A protein surface that sets an extended stretch of backbone beside a cluster of helices poses a mixed chemical problem. Backbone amides need hydrogen-bond partners, nonpolar side chains need cover from water, and charges need either solvent or an opposite charge. The target here, a plasmid replication protein RepL domain-containing protein from a marine metagenome, presented all three demands.

Target sequence: MFNKFQLGTAPATLLANNKLSSDAALVLLKMMYKINRVNMVIGTPKTICEKSGMTLHDFHRGLRALKKSDFIRKYTKKEYMLNPDVMFNGNDKQYFIVKHMWETQTSRGLRRG

Starting binder sequence: MSKKKKKREIIFKTLKKAFSLLLELPEINGKKFEFTFDDKDEDEDEEEIDEETLKAKLKEIEEEVKKKKNKKEVVAKILKFIFSLLKF

A model of the two together, with the target as the first chain:
Amino acid sequence: MFNKFQLGTAPATLLANNKLSSDAALVLLKMMYKINRVNMVIGTPKTICEKSGMTLHDFHRGLRALKKSDFIRKYTKKEYMLNPDVMFNGNDKQYFIVKHMWETQTSRGLRRG
Amino acid sequence: MSKKKKKREIIFKTLKKAFSLLLELPEINGKKFEFTFDDKDEDEDEEEIDEETLKAKLKEIEEEVKKKKNKKEVVAKILKFIFSLLKF
């Protein structure tokens, strides 16, 4: 089965042209690095930031900017989702599922615990 | 610990340059860059990435971008490079 690595033009443009603050860029790259198969990052701000040299204050400042651009959404205290049009790695069926979860702002496959 | 921070910084700088190279390619009007791969084609033989290896790969990609030939192949090469960096 063929897989795709997809990267959005919008985040690539903002990163390449330094149009994101340093905090926002770092948070975005950390999230891209940590997503699971459904584009979710599971963890608290503290665990997401570990060993990054980023303070929690900087993390929240960067996260605020990413929420405004709709690149990241917070689902719970420990669950963040990266917009699948920012980055996604998987097959077409998985993209459709993740995109649907994103558009409906539900985690049907991840049900709130 | 300090080694992981330095490696991460190098990777972030390299990622930013790779993103910039994507934007230098002509006729990019889509909402996404993408490449398709088979699970068997992805070998993880790149266990250690040092700064000189990353610079050499970036320089190779820069040369291909300058040639402006086979843009689909150049896009795929850049995306494969980015993908490998995101995995470590």

All structures and binding outcomes in this account were predicted, and no affinity measurement supports them. The starting design, an 88-residue minibinder, could not be placed on the target with confidence. It served as the initial baseline, meaning the best design so far, from which each mutant was made. Changes always refer to binder residues.

## Mutant 1

The mutant carrying Phe19Thr, Leu23Ala and Glu34Lys was predicted to lose affinity. The first two changes stripped nonpolar surface from the binder's first helix, and the third reversed a charge on its strand. Neither design had a reliable binding geometry, so no contact could explain the loss, and the changes were dropped.

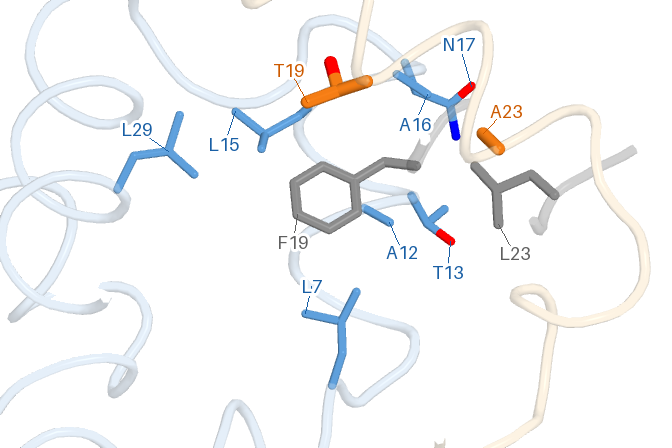
Phe19Thr and Leu23Ala, with old side chains in gray, new ones in orange and target residues, including Ala12, Leu15 and Ala16, in blue. Here and below, any dashes link polar atoms that lie close in one sampled model; the text goes by what most predictions agree on, which may be fewer bonds.

## Mutant 2

For Arg8Asp, Phe19Gln and Glu34Pro, the computed binding outlook was negative. The first helix underwent a charge reversal and lost an aromatic ring, while the strand received a proline, which lacks a backbone NH. Any of these could have mattered, but the complex remained undefined. The baseline stood.

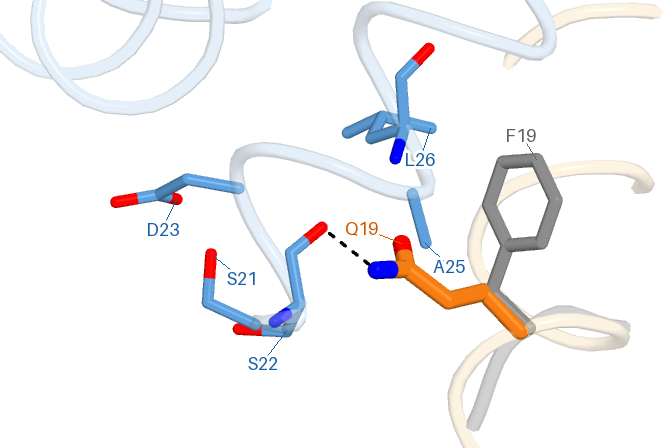
Phe19Gln with target Ser22, Ala25 and Leu26, the old binder laid onto the new pose.

## Mutant 3

Lys31Phe, Asp39Tyr and Phe83Leu were assessed together, and the predicted verdict was a loss. Two charged loop residues became aromatic, and the third helix gave up a ring. With no dependable contacts to suggest a cause, the set was discarded.

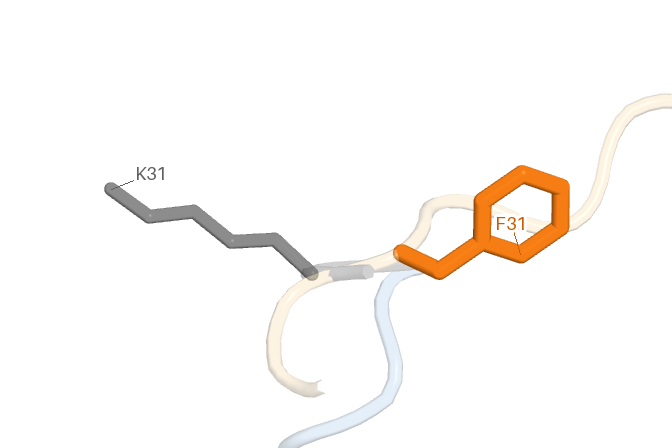
Lys31Phe, with the old binder laid onto the new pose and no target residue near enough to draw.

## Mutant 4

In silico, Lys32Tyr, Thr36Leu and Phe88Trp left affinity about where it was. Larger, more hydrophobic side chains on the strand and at the C-terminus did not settle the binder into a clear position, and they were not retained.

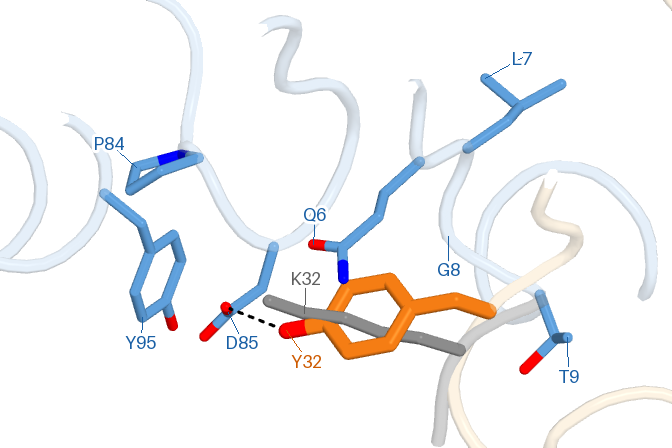
Lys32Tyr with target residues including Gln6, Pro84 and Asp85.

## Mutant 5

Phe19Trp, Leu23Val, Phe33Leu and Lys87Thr, set against the baseline, left the predicted advantage with the baseline. The first helix gained bulk at one position and lost it a turn later, the strand lost a ring, and the third helix lost a charge. Placement was still too uncertain to separate these effects.

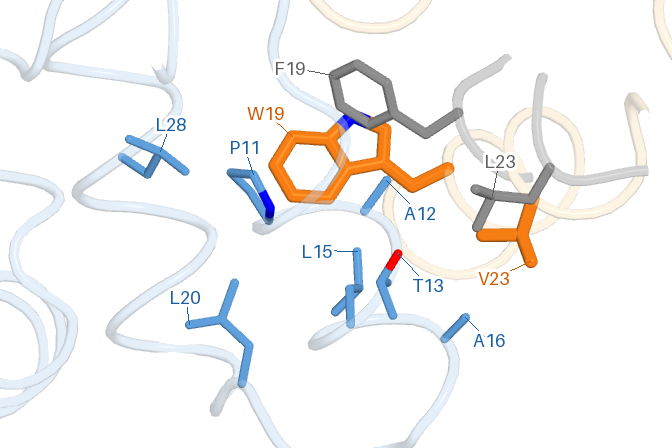
Phe19Trp and Leu23Val with target residues including Pro11, Ala12, Leu15 and Ala16.

## Mutant 6

With Lys5Glu, Leu15Tyr, Asp39Glu and Leu86Phe, the binder was modelled as about equally effective. A charge reversal, a longer acidic loop residue and two new aromatic rings on helices yielded no well-defined interface. The baseline was kept.

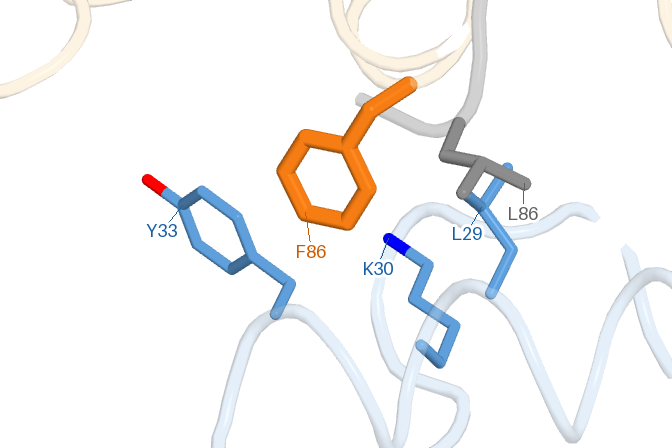
Leu86Phe with target Leu29, Lys30 and Tyr33, the old binder laid onto the new pose.

## Mutant 7

The Leu22Pro and Phe37His mutant lost affinity in the prediction. Proline tends to disrupt helices and may have disturbed the first one, while histidine made the loop after the strand more polar. No trustworthy complex was available to test either idea, and both changes were abandoned.

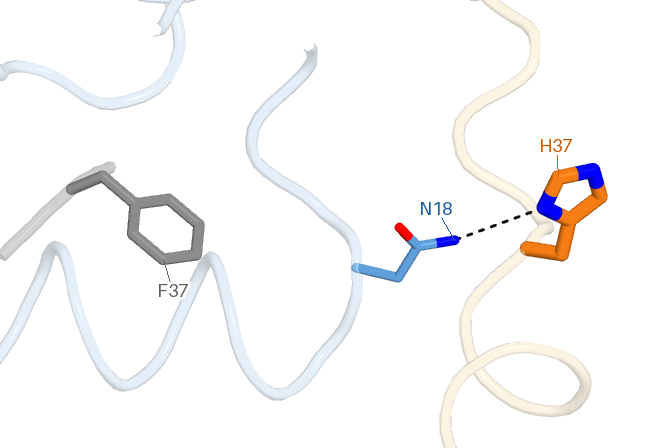
Phe37His with target Asn18, the old binder laid onto the new pose.

## Mutant 8

Leu23Ile and Glu34Gln had a roughly neutral predicted outlook. Both preserved side-chain size, one shifting a branch point on the first helix and the other removing a charge from the strand. The binding mode stayed unresolved, and the baseline remained.

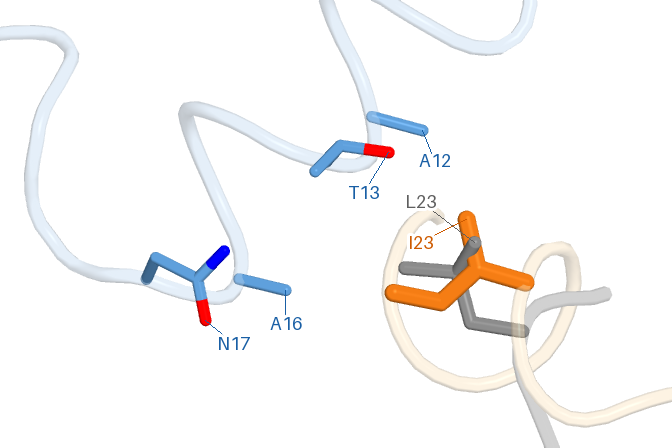
Leu23Ile with target Ala12, Thr13, Ala16 and Asn17.

## Mutant 9

The computed verdict on Leu15Val, Leu23Phe and Lys31Ile was a loss. These changes redistributed nonpolar bulk along the first helix and put a hydrophobic residue in the loop before the strand. No reliable contacts explained the result, and the mutant was set aside.

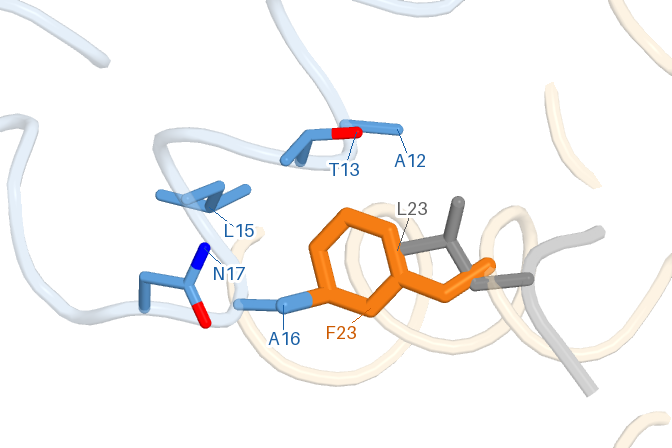
Leu23Phe with target residues including Ala12, Thr13 and Ala16.

## Mutant 10

In silico, Lys32Glu, Thr36Tyr and Lys87Ser lowered affinity. The strand became more acidic and more aromatic, and the third helix lost a long basic side chain. The binder again lacked a credible position on the target, leaving the cause open and the baseline unchanged.

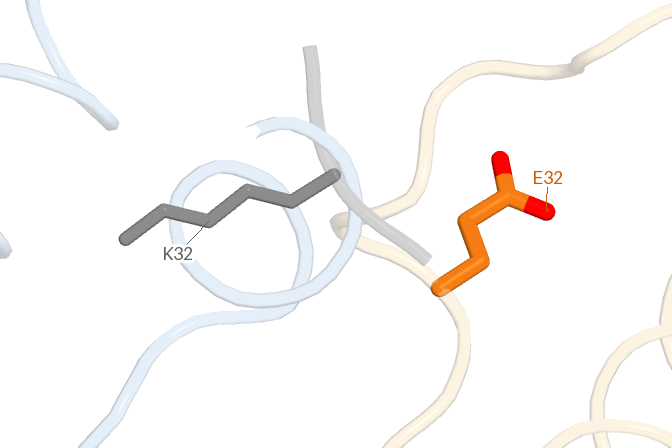
Lys32Glu, with the old binder laid onto the new pose and no target residue within drawing range.

## Mutant 11

Between the baseline and the mutant with Phe19Asn, Asp39Ser and Lys87Gly, the prediction favored the baseline. Asparagine and glycine are both poor helix formers, and both landed in helices, although without a defined complex this was only a possible explanation. Nothing was carried forward.

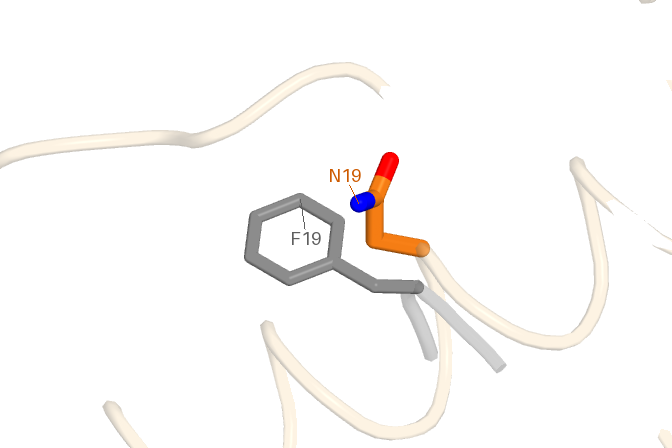
Phe19Asn, with the old binder laid onto the new pose and no target residue close enough to show.

## Mutant 12

Lys31Asp and Phe35Val made a far stronger predicted binder, and the mutant became the baseline. A confident complex now emerged. Asp31, in the loop before the binder's strand, hydrogen-bonded with target Thr9, including a link between the two backbones. Val35, on the strand, formed a backbone hydrogen bond with target Phe5 and rested against Phe5 and Leu7.

This was the pattern of strands pairing across an interface. Valine favors strand conformations, and its compact side chain may have let the backbones approach more readily than phenylalanine did. Because the changes came together, neither could be given the credit alone.

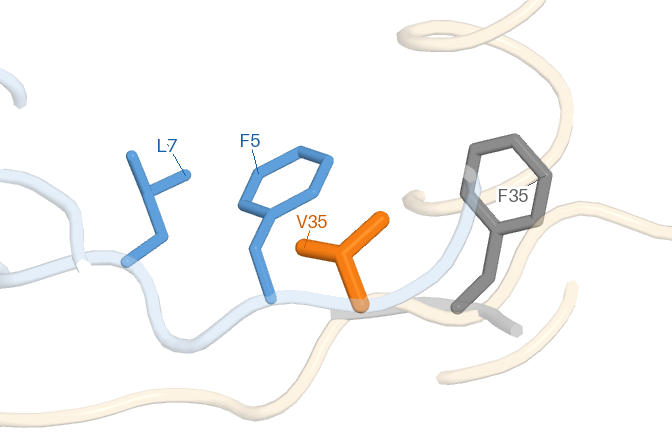
Phe35Val with target Phe5 and Leu7, the old binder laid onto the new pose.

## Mutant 13

The mutant with Phe19Met, Asp38Ser and Leu79Phe gained predicted affinity, and all three changes were adopted. On the first helix, Phe19 had lain against target Pro11, Ala12 and Leu15, and Met19 kept the latter two. In the loop, Ser38 reached target Phe2, whereas Asp38 had had no lasting partner. On the third helix, Phe79 packed against target Leu7, which Leu79 had only grazed.

Flexible methionine may have fitted the target's helical surface more easily, while the larger residue at 79 appeared to close a nonpolar gap. Elsewhere, binder Phe33 gained packing with target Leu7 and Thr9, although some contacts lapsed, including that between binder Leu15 and target Leu29.

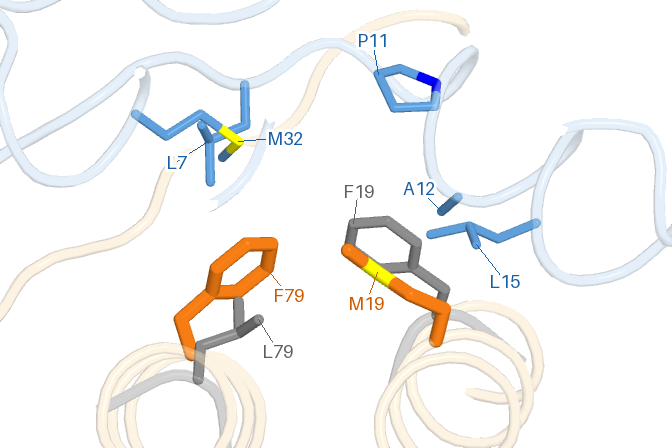
Phe19Met and Leu79Phe with target Leu7, Pro11, Ala12, Leu15 and Met32.

## Mutant 14

The computed outlook for Phe12Asn, Phe33Val and Glu34Arg was strongly negative, and the baseline stayed. Phe12, on the first helix, had covered target Leu15, Ser21, Ser22 and Ala25, whereas Asn12 touched only Ser22. Val33 preserved the strand's backbone hydrogen bond to target Leu7 but lost the packing against Leu7 and Thr9. Arg34 lay against target Gln6, giving up the salt bridge from Glu34 to target Lys4.

Each change thus removed something plausibly useful, either nonpolar cover or charge complementarity. Hydrogen bonding from the binder's loop to target Thr9 also diminished. The large loss could not be apportioned among these effects.

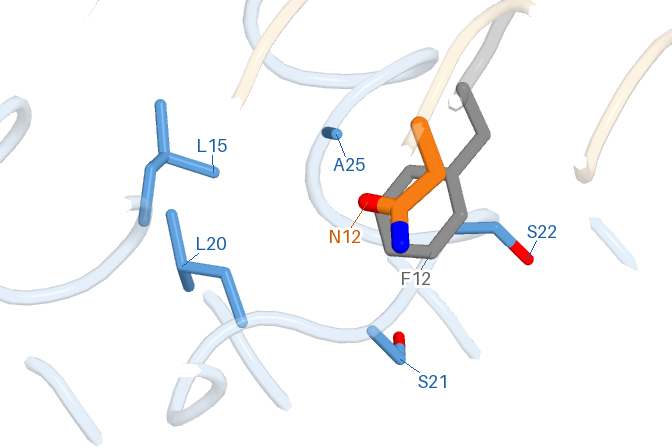
Phe12Asn with target Leu15, Leu20, Ser21, Ser22 and Ala25.

## Mutant 15

Phe37Val, Glu46His, Lys68Gly and Phe88Gln, all in loops, earned a predicted gain and entered the baseline. Val37 kept the backbone hydrogen bond to target Asn3 and packed on that residue, where Phe37 had leaned on target Phe5. Gln88 just brushed target Lys51, which Phe88 had not, and positions 46 and 68 made no persistent target contact before or after.

Meanwhile, binder Leu15 regained target Leu29 and Met19 reached target Leu7, although Phe12 and Lys16 lost touch with target Leu15. A smaller residue at the end of the paired strand may have let the interface resettle, but the contacts did not single out a cause.

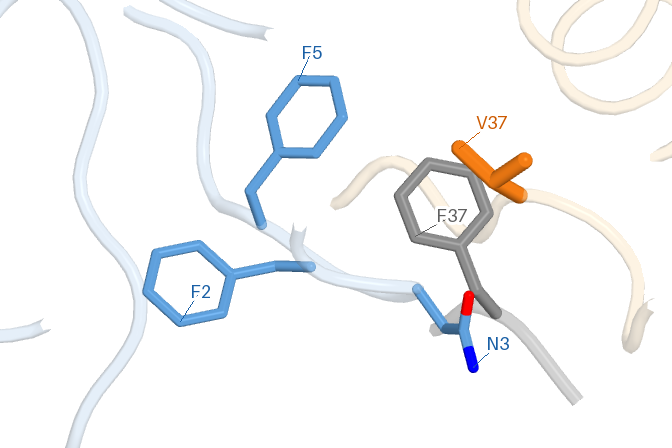
Phe37Val with target Phe2, Asn3 and Phe5.

## Mutant 16

In silico, Phe12Tyr, Met19Phe and Val35Phe lowered affinity sharply, and they were rejected. Tyr12 still lay on target Ser22 and Ala25, but exchanged Ser21 for Leu15. Met19 had spanned target Leu7, Ala12, Leu15 and Ala16, while Phe19 reached only Ala12 and Leu15. Phe35 retained the hydrogen bond and packing with target Phe5 and added Leu7, yet binder Val37 lost its packing on target Asn3.

Extra contact at position 35 therefore did not guarantee a better design. Rigid rings at 19 and 35 may have fitted less well, in keeping with the gains that accompanied their removal, and the hydroxyl at 12 may have been poorly accommodated.

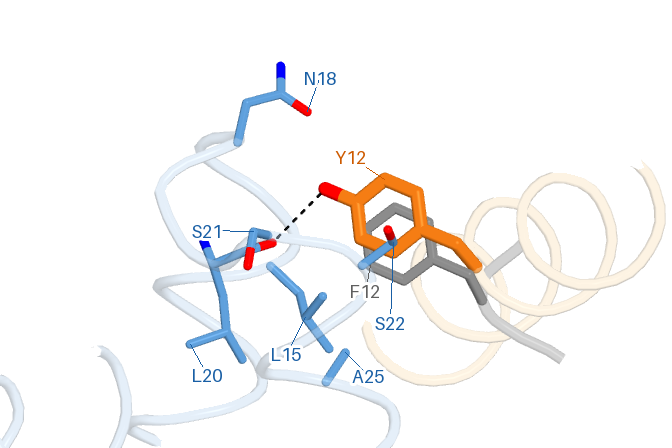
Phe12Tyr with target residues including Leu15, Ser21, Ser22 and Ala25.

## Mutant 17

Against Leu15Pro, Glu27Asp and Phe79Leu, the baseline held a large predicted advantage and was retained. Binder Leu15 had packed on target Leu15 and Leu29, loop residue Glu27 on target Thr9, and Phe79, by this stage, on target Phe5. The mutant could no longer be placed with confidence.

Proline within the first helix was a plausible culprit, since it would remove both a nonpolar contact and a helical hydrogen bond. The shorter side chains at 27 and 79 could also have contributed.

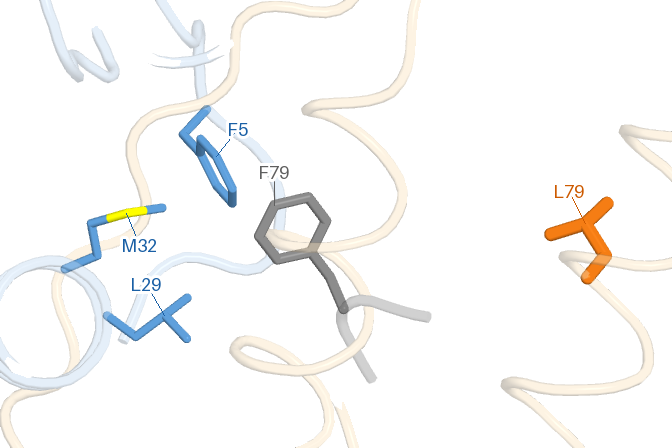
Phe79Leu with target Phe5, Leu29 and Met32, the mutant laid onto the earlier design's pose.

## Mutant 18

With Ser20Gln, Phe33Ile and Asp45Phe, the design was a stronger predicted binder and became the baseline. On the first helix, Gln20 packed against target Ala16, which the shorter serine had scarcely reached. Ile33 maintained both the backbone hydrogen bond to target Leu7 and the packing on Thr9. Loop position 45 stayed clear of the target.

Elsewhere, binder Leu23 met target Thr13, Val35 recovered target Leu7, and Asp31 regained hydrogen bonding to target Thr9, while Glu27 left it. Isoleucine may have combined a preference for strands with reach that valine lacked, although no mutant isolated position 33.

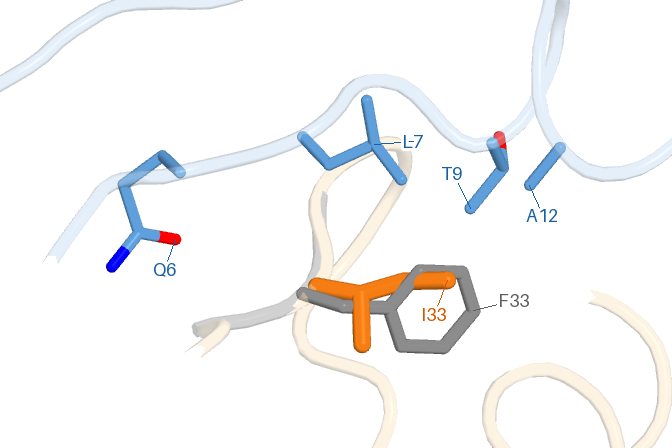
Phe33Ile with target Gln6, Leu7, Thr9 and Ala12.

## The resulting complex

The best design overall was mutant 18, which accumulated the changes of mutants 12, 13, 15 and 18. It had a confidently modelled interface and was predicted to bind far better than the starting design.

Final binder sequence: MSKKKKKREIIFKTLKKAMQLLLELPEINGDKIEVTVSDKDEDEFHEEIDEETLKAKLKEIEEEVKKGKNKKEVVAKIFKFIFSLLKQ

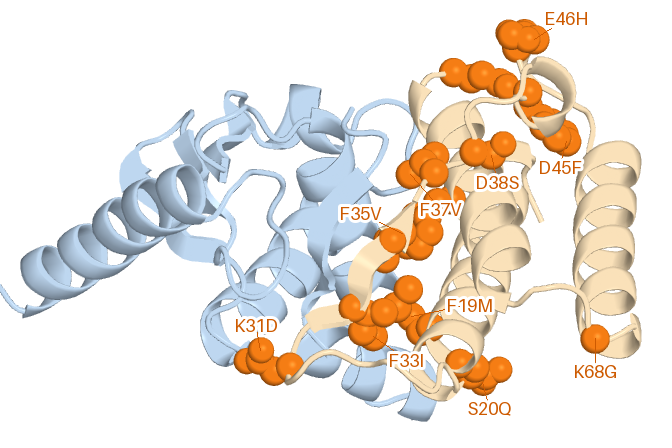
The whole final complex, with the target in pale blue, the binder in pale orange and side chains that differ from the start as orange spheres.

## What the target wanted

The predictions favored a binder that paired a strand with the target's N-terminal stretch and laid helices against the adjoining surface. Binder Asp31, Ile33, Val35 and Val37 made backbone hydrogen bonds to target Thr9, Leu7, Phe5 and Asn3, respectively. The preferred side chains at 33, 35 and 37 were nonpolar and beta-branched. Between them, binder Lys32 and Glu34 formed salt bridges with target Asp85 and Lys4.

On the first helix, the favored arrangement placed phenylalanine at 12 against target Ser21, Ser22 and Ala25, leucine at 15 against target Leu15 and Leu29, and flexible methionine at 19 across target Leu7, Ala12, Leu15 and Ala16. Gln20 and Leu23 extended this face, and Arg8 paired with target Asp23 and Asp58. The third helix added nonpolar cover, with Phe79 on target Phe5, Ile82 and Leu86 on target Leu29, and Phe83 and the long side chain of Lys87 on target Tyr33.

The predictions disfavored mutants with proline in the first helix or strand, a polar group at 12, a positive charge at 34, or rings restored at 19 and 35. Since every mutant combined several changes, these preferences were inferred from groups of changes and remained unproven for any single position.